# Side-chain substitutions in a minibinder against a bacterial Mrr domain protein

The target is a bacterial protein containing a type IV restriction endonuclease Mrr domain; the sequence used may represent only one of its domains.

Target sequence: MFRDPTTYYLIKGILQAENDSKQRLGQKFADCLNLTPGSEGPDDGVDGSTYFEGKNIHFQSKLSSKPLDKDEARKYYSDIKYHQADVSIMLSGVGYKETFKERLYGHPDIHQVVIHLLTLQDLFENTEAFQNALKYLPPLEKLEGIVKSQAD

The site is largely helical, combining hydrophobic side chains with charged residues and adjoining loops. A 71-residue minibinder of three helices meets it chiefly through helices 1 and 2.

Starting binder: SQEAYDKMIFELVVFIIKEFGKEGAFSDEELRLIFKNSLLPFRRRSERLYRRFLKKFSDNKLFQEVAKELQ

All structures and binding changes described here come from computational prediction, not from experiment. Each mutant is compared with its parent, the best design so far. Residue names such as L140 belong to the target unless marked as the binder's, while numbered positions always belong to the binder.

## The contact faces of helices 1 and 2

The first mutant carries A to F at position 4, E to S at 23 and E to F at 30. In the parent, position 4 rests on L140 and E141, position 23 hydrogen-bonds to S21 and the E18 backbone, and position 30 forms a salt bridge with K12. The mutant is predicted to bind less tightly. Binder F4 keeps only L140, and the polar bonds at 23 and 30 vanish, which may explain the decline.

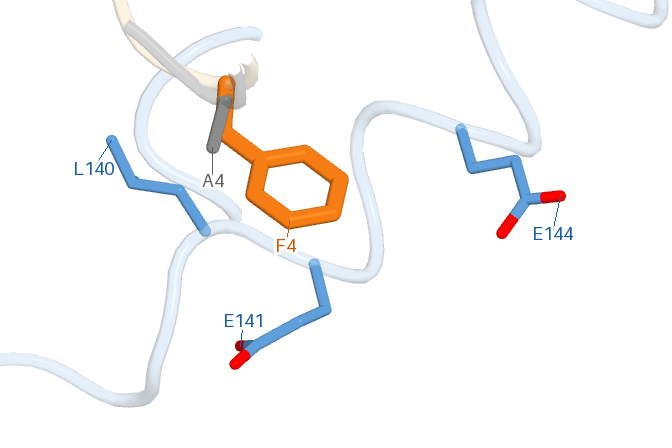
A to F at position 4 beside target L140, E141 and E144, with the old side chain gray, the new one orange and target residues blue. Each close-up shows one of several predicted models, with close polar atoms joined by dashes; the description keeps to bonds found in a majority of the models.

The next combines E to Q at position 11, I to L at 34 and P to S at 41. Position 11 grazes K28 and C32, position 34 packs against T6, Y9 and L10, and position 41 has no stable partner. These substitutions favor binding in the model, and the mutant becomes the parent. Apart from binder S41 brushing D4, the substituted positions keep the same neighbors, so the contacts do not explain the gain.

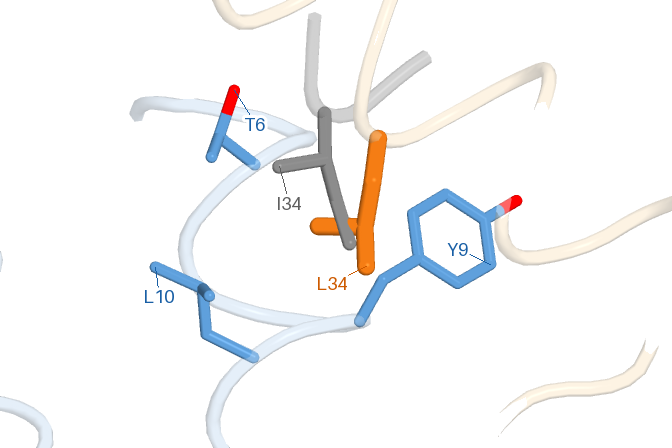
I to L at position 34, with target T6, Y9 and L10.

A to R at position 4 and M to W at 8 replace residues lying against L140 and E141, and against C32, L123 and F130, respectively. Weaker binding is the predicted result. Binder W8 adds L33, L140 and a hydrogen bond to the C32 backbone, but binder R4 only skims the surface and binder S1 loses its bond to E141. The extra bulk may displace helix 1.

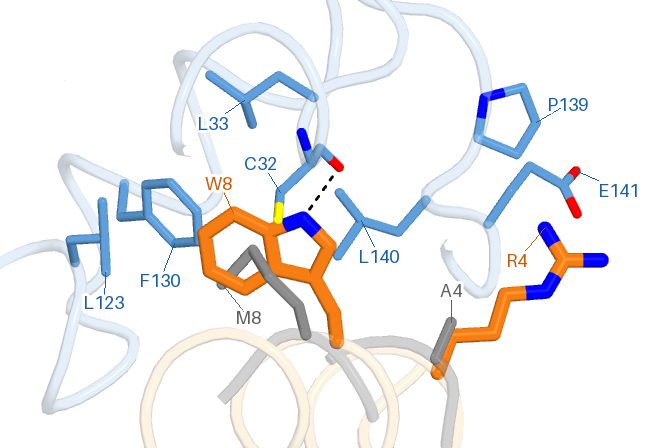
M to W at position 8 and A to R at 4, with target C32, L123, F130 and L140.

## The far end of helix 1 and the adjoining helix 2

E to D at position 23, F to M at 26 and L to A at 34 alter the residues touching A17, E18 and S21; G13; and T6, Y9 and L10, respectively. Binding is expected to be compromised. Binder M26 retains G13, but binder D23 loses A17 and the E18 backbone bond, and binder A34 makes no lasting contact. Both shortened side chains plausibly lack reach.

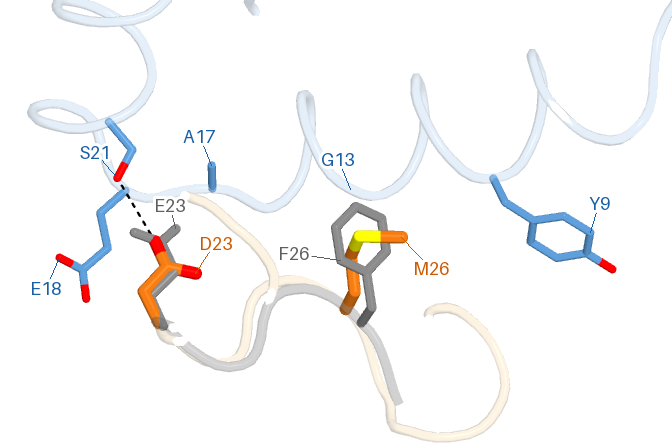
E to D at position 23 and F to M at 26, with target G13, A17, E18 and S21.

F to Q at position 20, where the ring covers I14, A17, S21 and L25, accompanies L to F at 34, beside T6, Y9 and L10. Predicted affinity falls sharply. Binder F34 keeps those neighbors, whereas binder Q20 disengages. A polar amide is presumably a poor cover for this largely hydrophobic patch, although the larger ring at 34 may share responsibility.

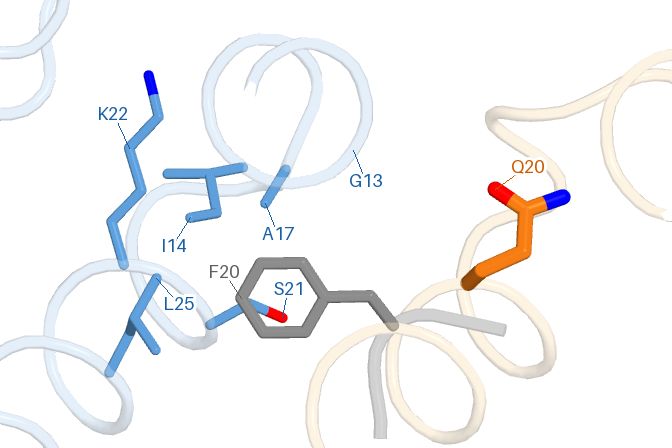
F to Q at position 20, with target I14, A17, S21 and L25.

Another mutant has A to P at position 4, E to Y at 19 and F to S at 20. The parent residues contact L140 and E141, graze R24, and cover the I14 and L25 patch, respectively. The mutant is expected to bind less tightly. Binder P4 keeps its partners and binder Y19 hydrogen-bonds to S21 and R24, but binder S20 merely brushes G13. The new bonds apparently cannot replace the lost hydrophobic packing.

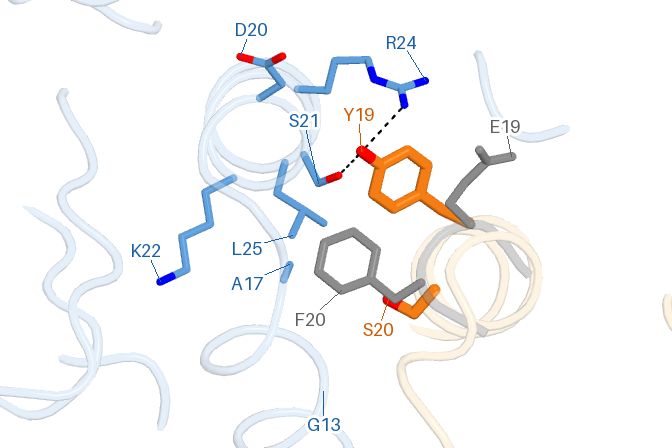
F to S at position 20 and E to Y at 19, with target A17, S21, R24 and L25.

I to F at position 9, E to Y at 23 and L to Y at 34 replace residues facing F124, the segment from A17 to S21, and T6, Y9 and L10, respectively. The combination disfavors binding in the model. Binder F9 adds L10, binder Y23 forfeits its hydrogen bonds, and binder Y34 holds only L10, bonding to its backbone. Binder I16 loses L10 and F124, suggesting that the rings crowd the core.

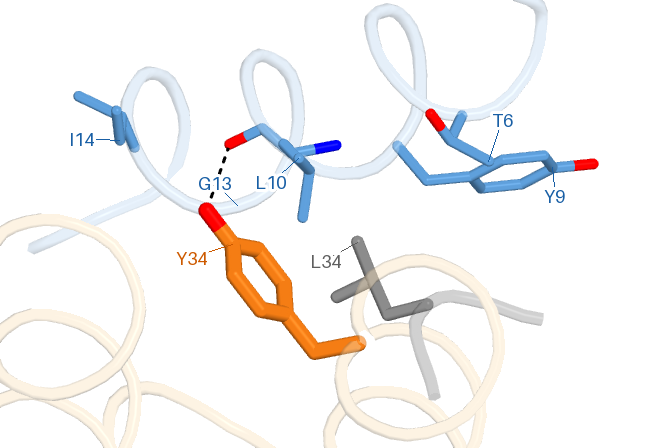
L to Y at position 34, with target T6, Y9 and L10.

Next come M to L at position 8, F to H at 15 and L to R at 34. Position 8 lies on C32, L123 and F130, position 15 on R24, L25 and K28, and position 34 on T6, Y9 and L10. Much weaker binding is predicted. Binder L8 trades L123 for F29, binder H15 loses R24, and binder R34 retains only L10. Placing a charge against hydrophobic surface is one likely cost.

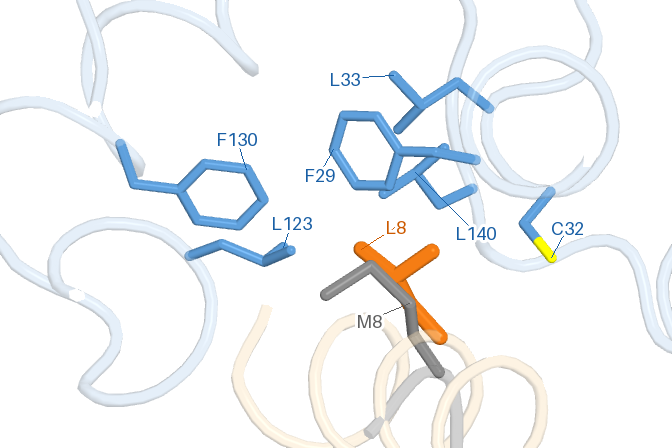
M to L at position 8, with target F29, C32, L123 and F130.

E to R at position 19, E to Y at 23 and L to M at 33 change a slight contact with R24, the bonds to E18 and S21, and packing on Y9, respectively. Computed binding is essentially unaffected. Binder R19 forms a salt bridge with D20 despite the nearby like charge of R24, binder Y23 barely reaches S21, and binder M33 stays on Y9. The bonds at 23 thus seem dispensable, or offset by the new bridge.

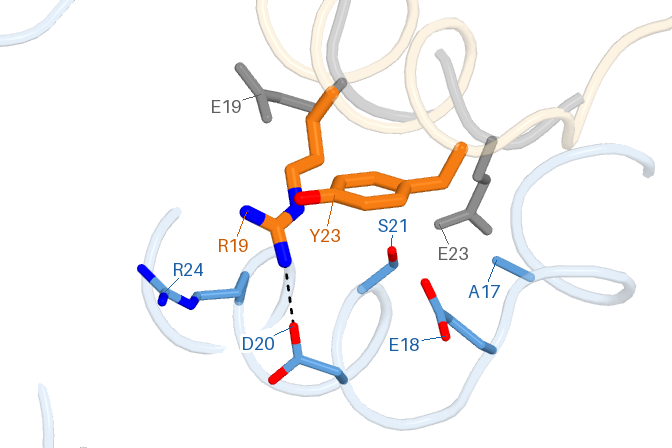
E to Y at position 23 and E to R at 19, with target E18, D20, S21 and R24.

## Along the length of helix 1

Y to F at position 5 removes a hydroxyl that bonds to the backbone of L123, F124 and N126, while F to M at 20 replaces the ring over I14, A17, S21 and L25. Predicted affinity holds steady. Binder F5 packs on L123, N126 and F130, and binder M20 keeps all its partners except I14. Hydrophobic coverage appears to matter more than the hydroxyl at 5 or aromaticity at 20.

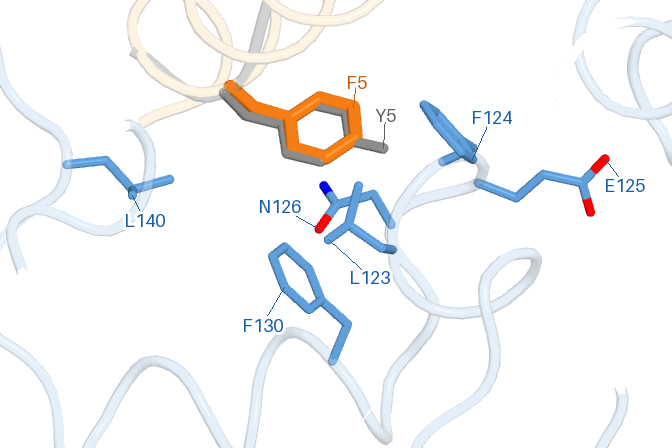
Y to F at position 5, with target L123, F124, N126 and F130.

L to I at position 12, facing F29, C32 and F124, is paired with N to F at 37, which touches P5. The mutant is predicted to bind about as tightly as its parent. Binder I12 preserves its contacts, and binder F37 spreads over P5, T6 and Y9. Small losses elsewhere, including binder I16 leaving F124, may cancel the added packing.

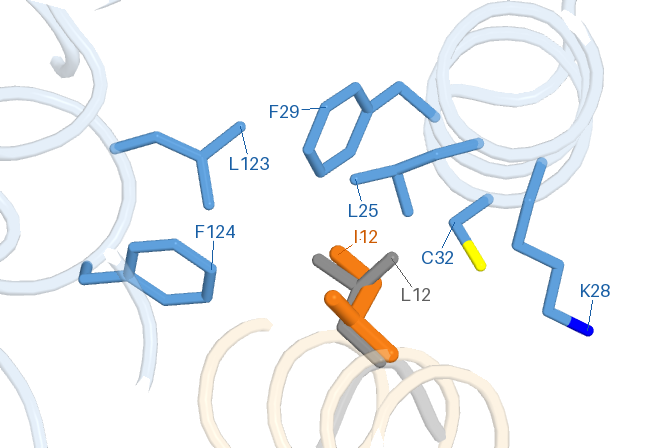
L to I at position 12, with target F29, C32 and F124.

K to D at position 7, which has no stable contact, comes with E to D at 30, which packs on Y9 and pairs with K12. The pair favors binding in the model and is carried forward. Binder D30 keeps its interactions, while binder D7 packs on K142 and L143 and hydrogen-bonds to the L143 backbone. Binder E3 also gains a salt bridge with K142. Reversing the charge near this lysine is a plausible cause, though the substitutions are not tested separately.

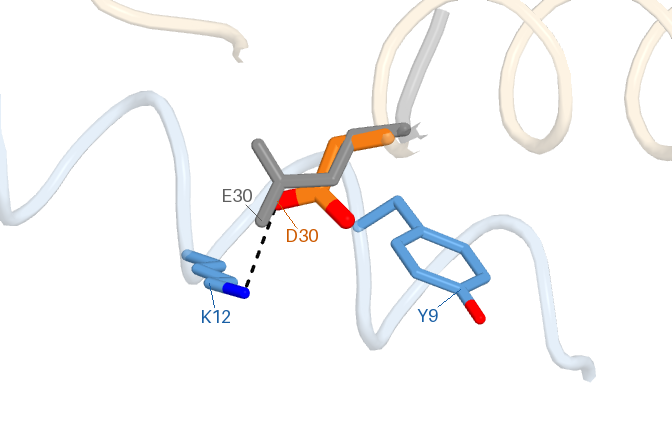
E to D at position 30, with target Y9 and K12.

D to Y at position 7, L to F at 34 and R to Q at 48 replace the residue engaging K142 and L143, the leucine on T6, Y9 and L10, and an arginine without a steady partner. Much weaker binding is expected. Binder Y7 touches L143 and I146 without the backbone bond, binder F34 loses Y9, and binder Q48 meets L143. Binder E3 also releases K142, so the loss of this polar network may compound a poor fit at 34.

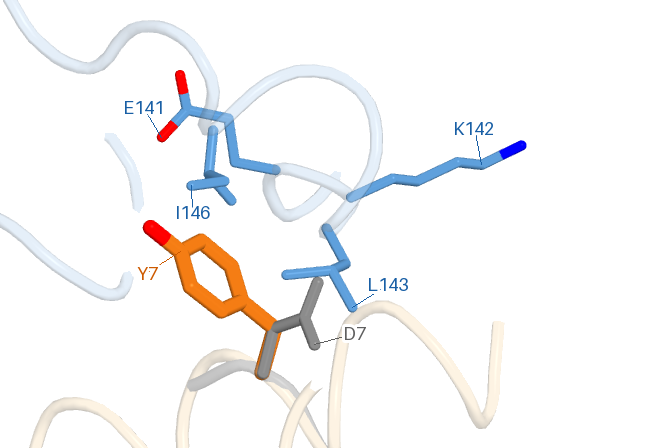
D to Y at position 7, with target K142, L143 and I146.

E to W at position 19, F to H at 26 and L to T at 33 alter a residue now salt-bridged to R24 and those resting on G13 and Y9. Binding is predicted to suffer. Binder W19 packs on R24 and bonds to S21, while binder H26 and T33 keep their neighbors. The lost salt bridge may contribute, as may the withdrawal of binder E23 from A17 and E18.

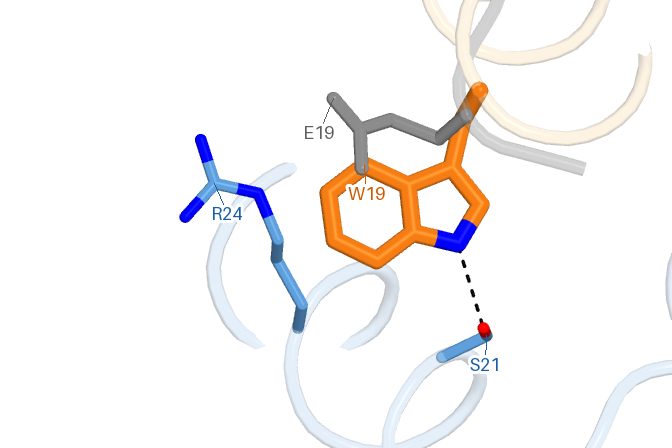
E to W at position 19, with target S21 and R24.

## The middle of the interface and its margins

I to L at position 16, set among L10, I14, L25 and F124, is combined with L to I at 33, on Y9. Affinity is expected to stay level. Binder L16 gives up only L10 and binder I33 remains on Y9, consistent with exchanges that preserve size and hydrophobicity.

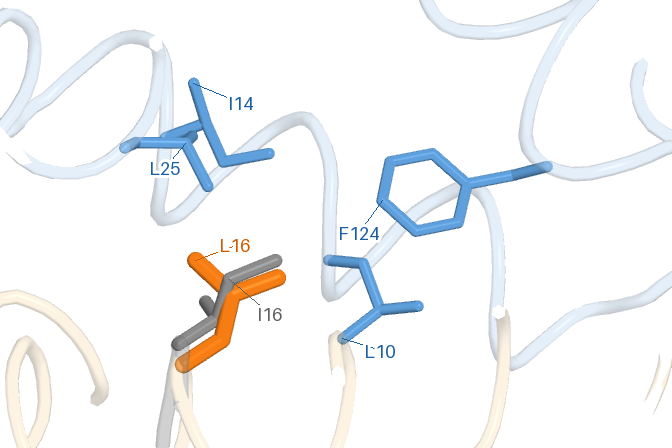
I to L at position 16, with target L10, I14, L25 and F124.

A further mutant contains L to V at position 12, S to A at 38 and L to Q at 49. Position 12 faces F29, C32 and F124, position 38 grazes T6, and position 49 has no consistent contact. Modelled binding is about as tight as the parent's. Binder V12 keeps its partners, the backbone of binder A38 bonds to T6, and binder Q49 stays clear, so little seems to be disturbed.

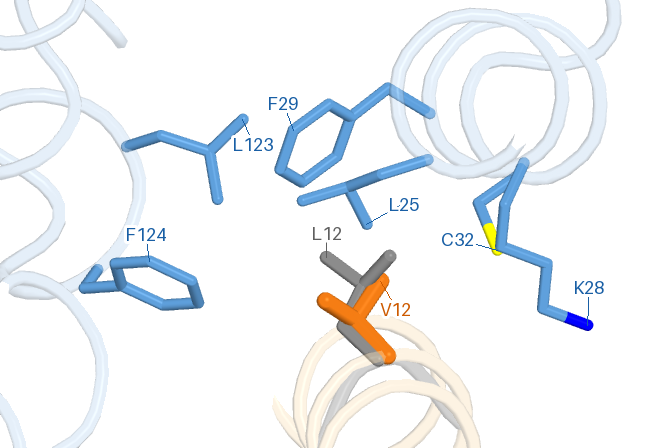
L to V at position 12, with target F29, C32 and F124.

F to Y at position 10, against L143, accompanies L to A at 12, against F29, C32 and F124. Their predicted influence is neutral. Binder Y10 stays on L143, while binder A12 only brushes F29 and F124. Despite its central location, position 12 apparently contributes little through side-chain bulk.

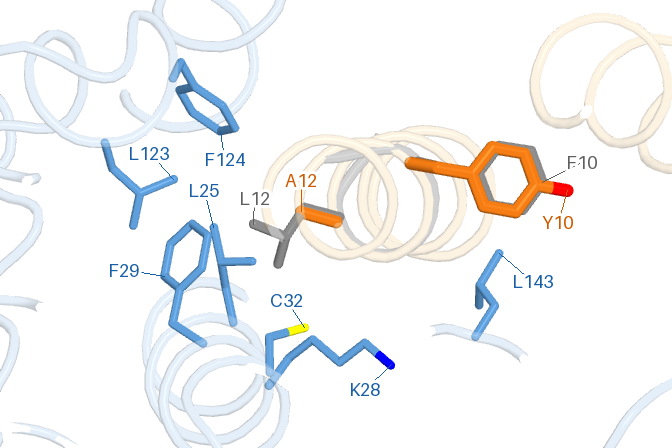
L to A at position 12 and F to Y at 10, with target F29, C32, F124 and L143.

A to N at position 4, F to P at 10 and L to Y at 34 replace residues packing on L140, on L143, and on T6, Y9 and L10, respectively. The predicted outcome is weaker binding. Binder N4 bonds to the L140 backbone, but binder P10 leaves the target, binder Y34 keeps only L10, and binder E3 loses K142. Proline may also distort helix 1.

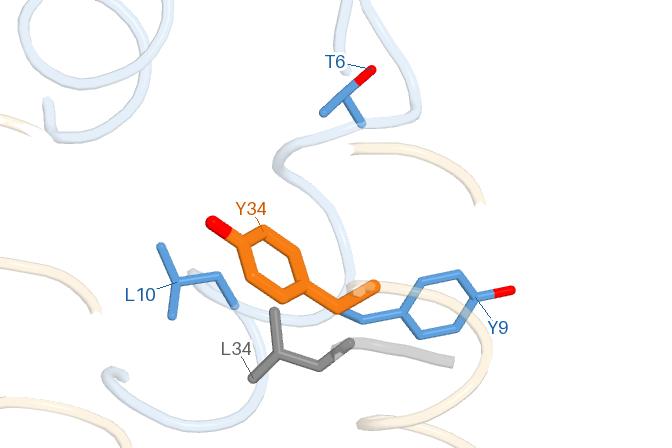
L to Y at position 34, with target T6, Y9 and L10.

I to M at position 9, L to E at 33 and N to Y at 37 change the residues against F124, Y9, and P5 and T6, respectively. Binding is expected to improve, and the mutant becomes the parent. Binder M9 and E33 keep their partners, binder Y37 extends onto Y9, and binder K56 gains a salt bridge with D152. The ring may help, but phenylalanine made similar contacts at 37 in a mutant with no predicted gain, so credit stays with the set.

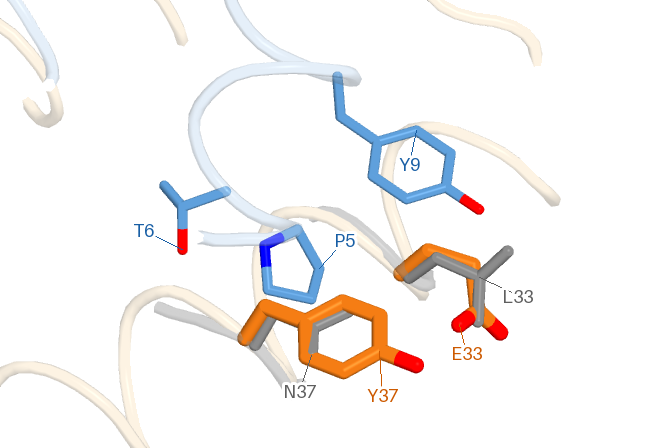
N to Y at position 37 and L to E at 33, with target P5, T6 and Y9.

## What the target favors

This last mutant is the best design overall, with a confidently modelled interface and far better predicted binding than the start. It carries binder D7, M9, Q11, D30, E33, L34, Y37 and S41.

Final binder: SQEAYDDMMFQLVVFIIKEFGKEGAFSDEDLRELFKYSLLSFRRRSERLYRRFLKKFSDNKLFQEVAKELQ

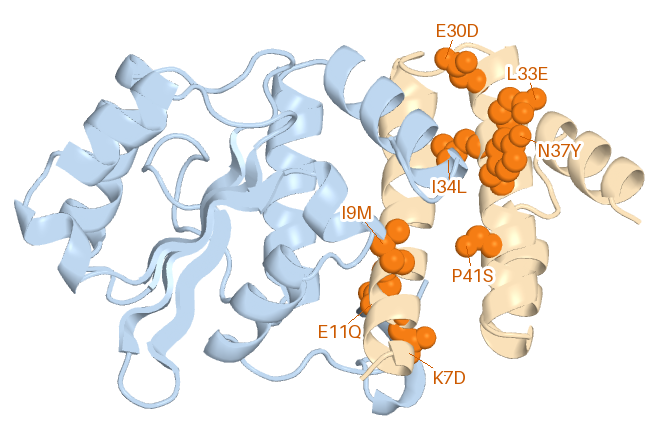
The final complex, with the target pale blue, the binder pale orange and side chains that differ from the start as orange spheres.

Because substitutions were made in groups, preferences at single positions remain inferences. The predictions favor a hydrophobic stripe along helix 1: an aromatic ring at position 5 against F130, methionine at 8 between C32 and L123, isoleucine or leucine at 16, and phenylalanine or methionine at 20 over L25. On helix 2, they favor leucine at 34 against Y9 and L10 and accept an aromatic residue at 37. At the margins, they favor acidic residues at 3 and 7 near K142, and at 30 near K12.

Positions 12 and 33 tolerate several side chains. The changes to avoid, judging by the mutants predicted to bind less well, are polar residues at 20, alanine, arginine or aromatic rings at 34, anything larger than alanine at 4, and proline within helix 1.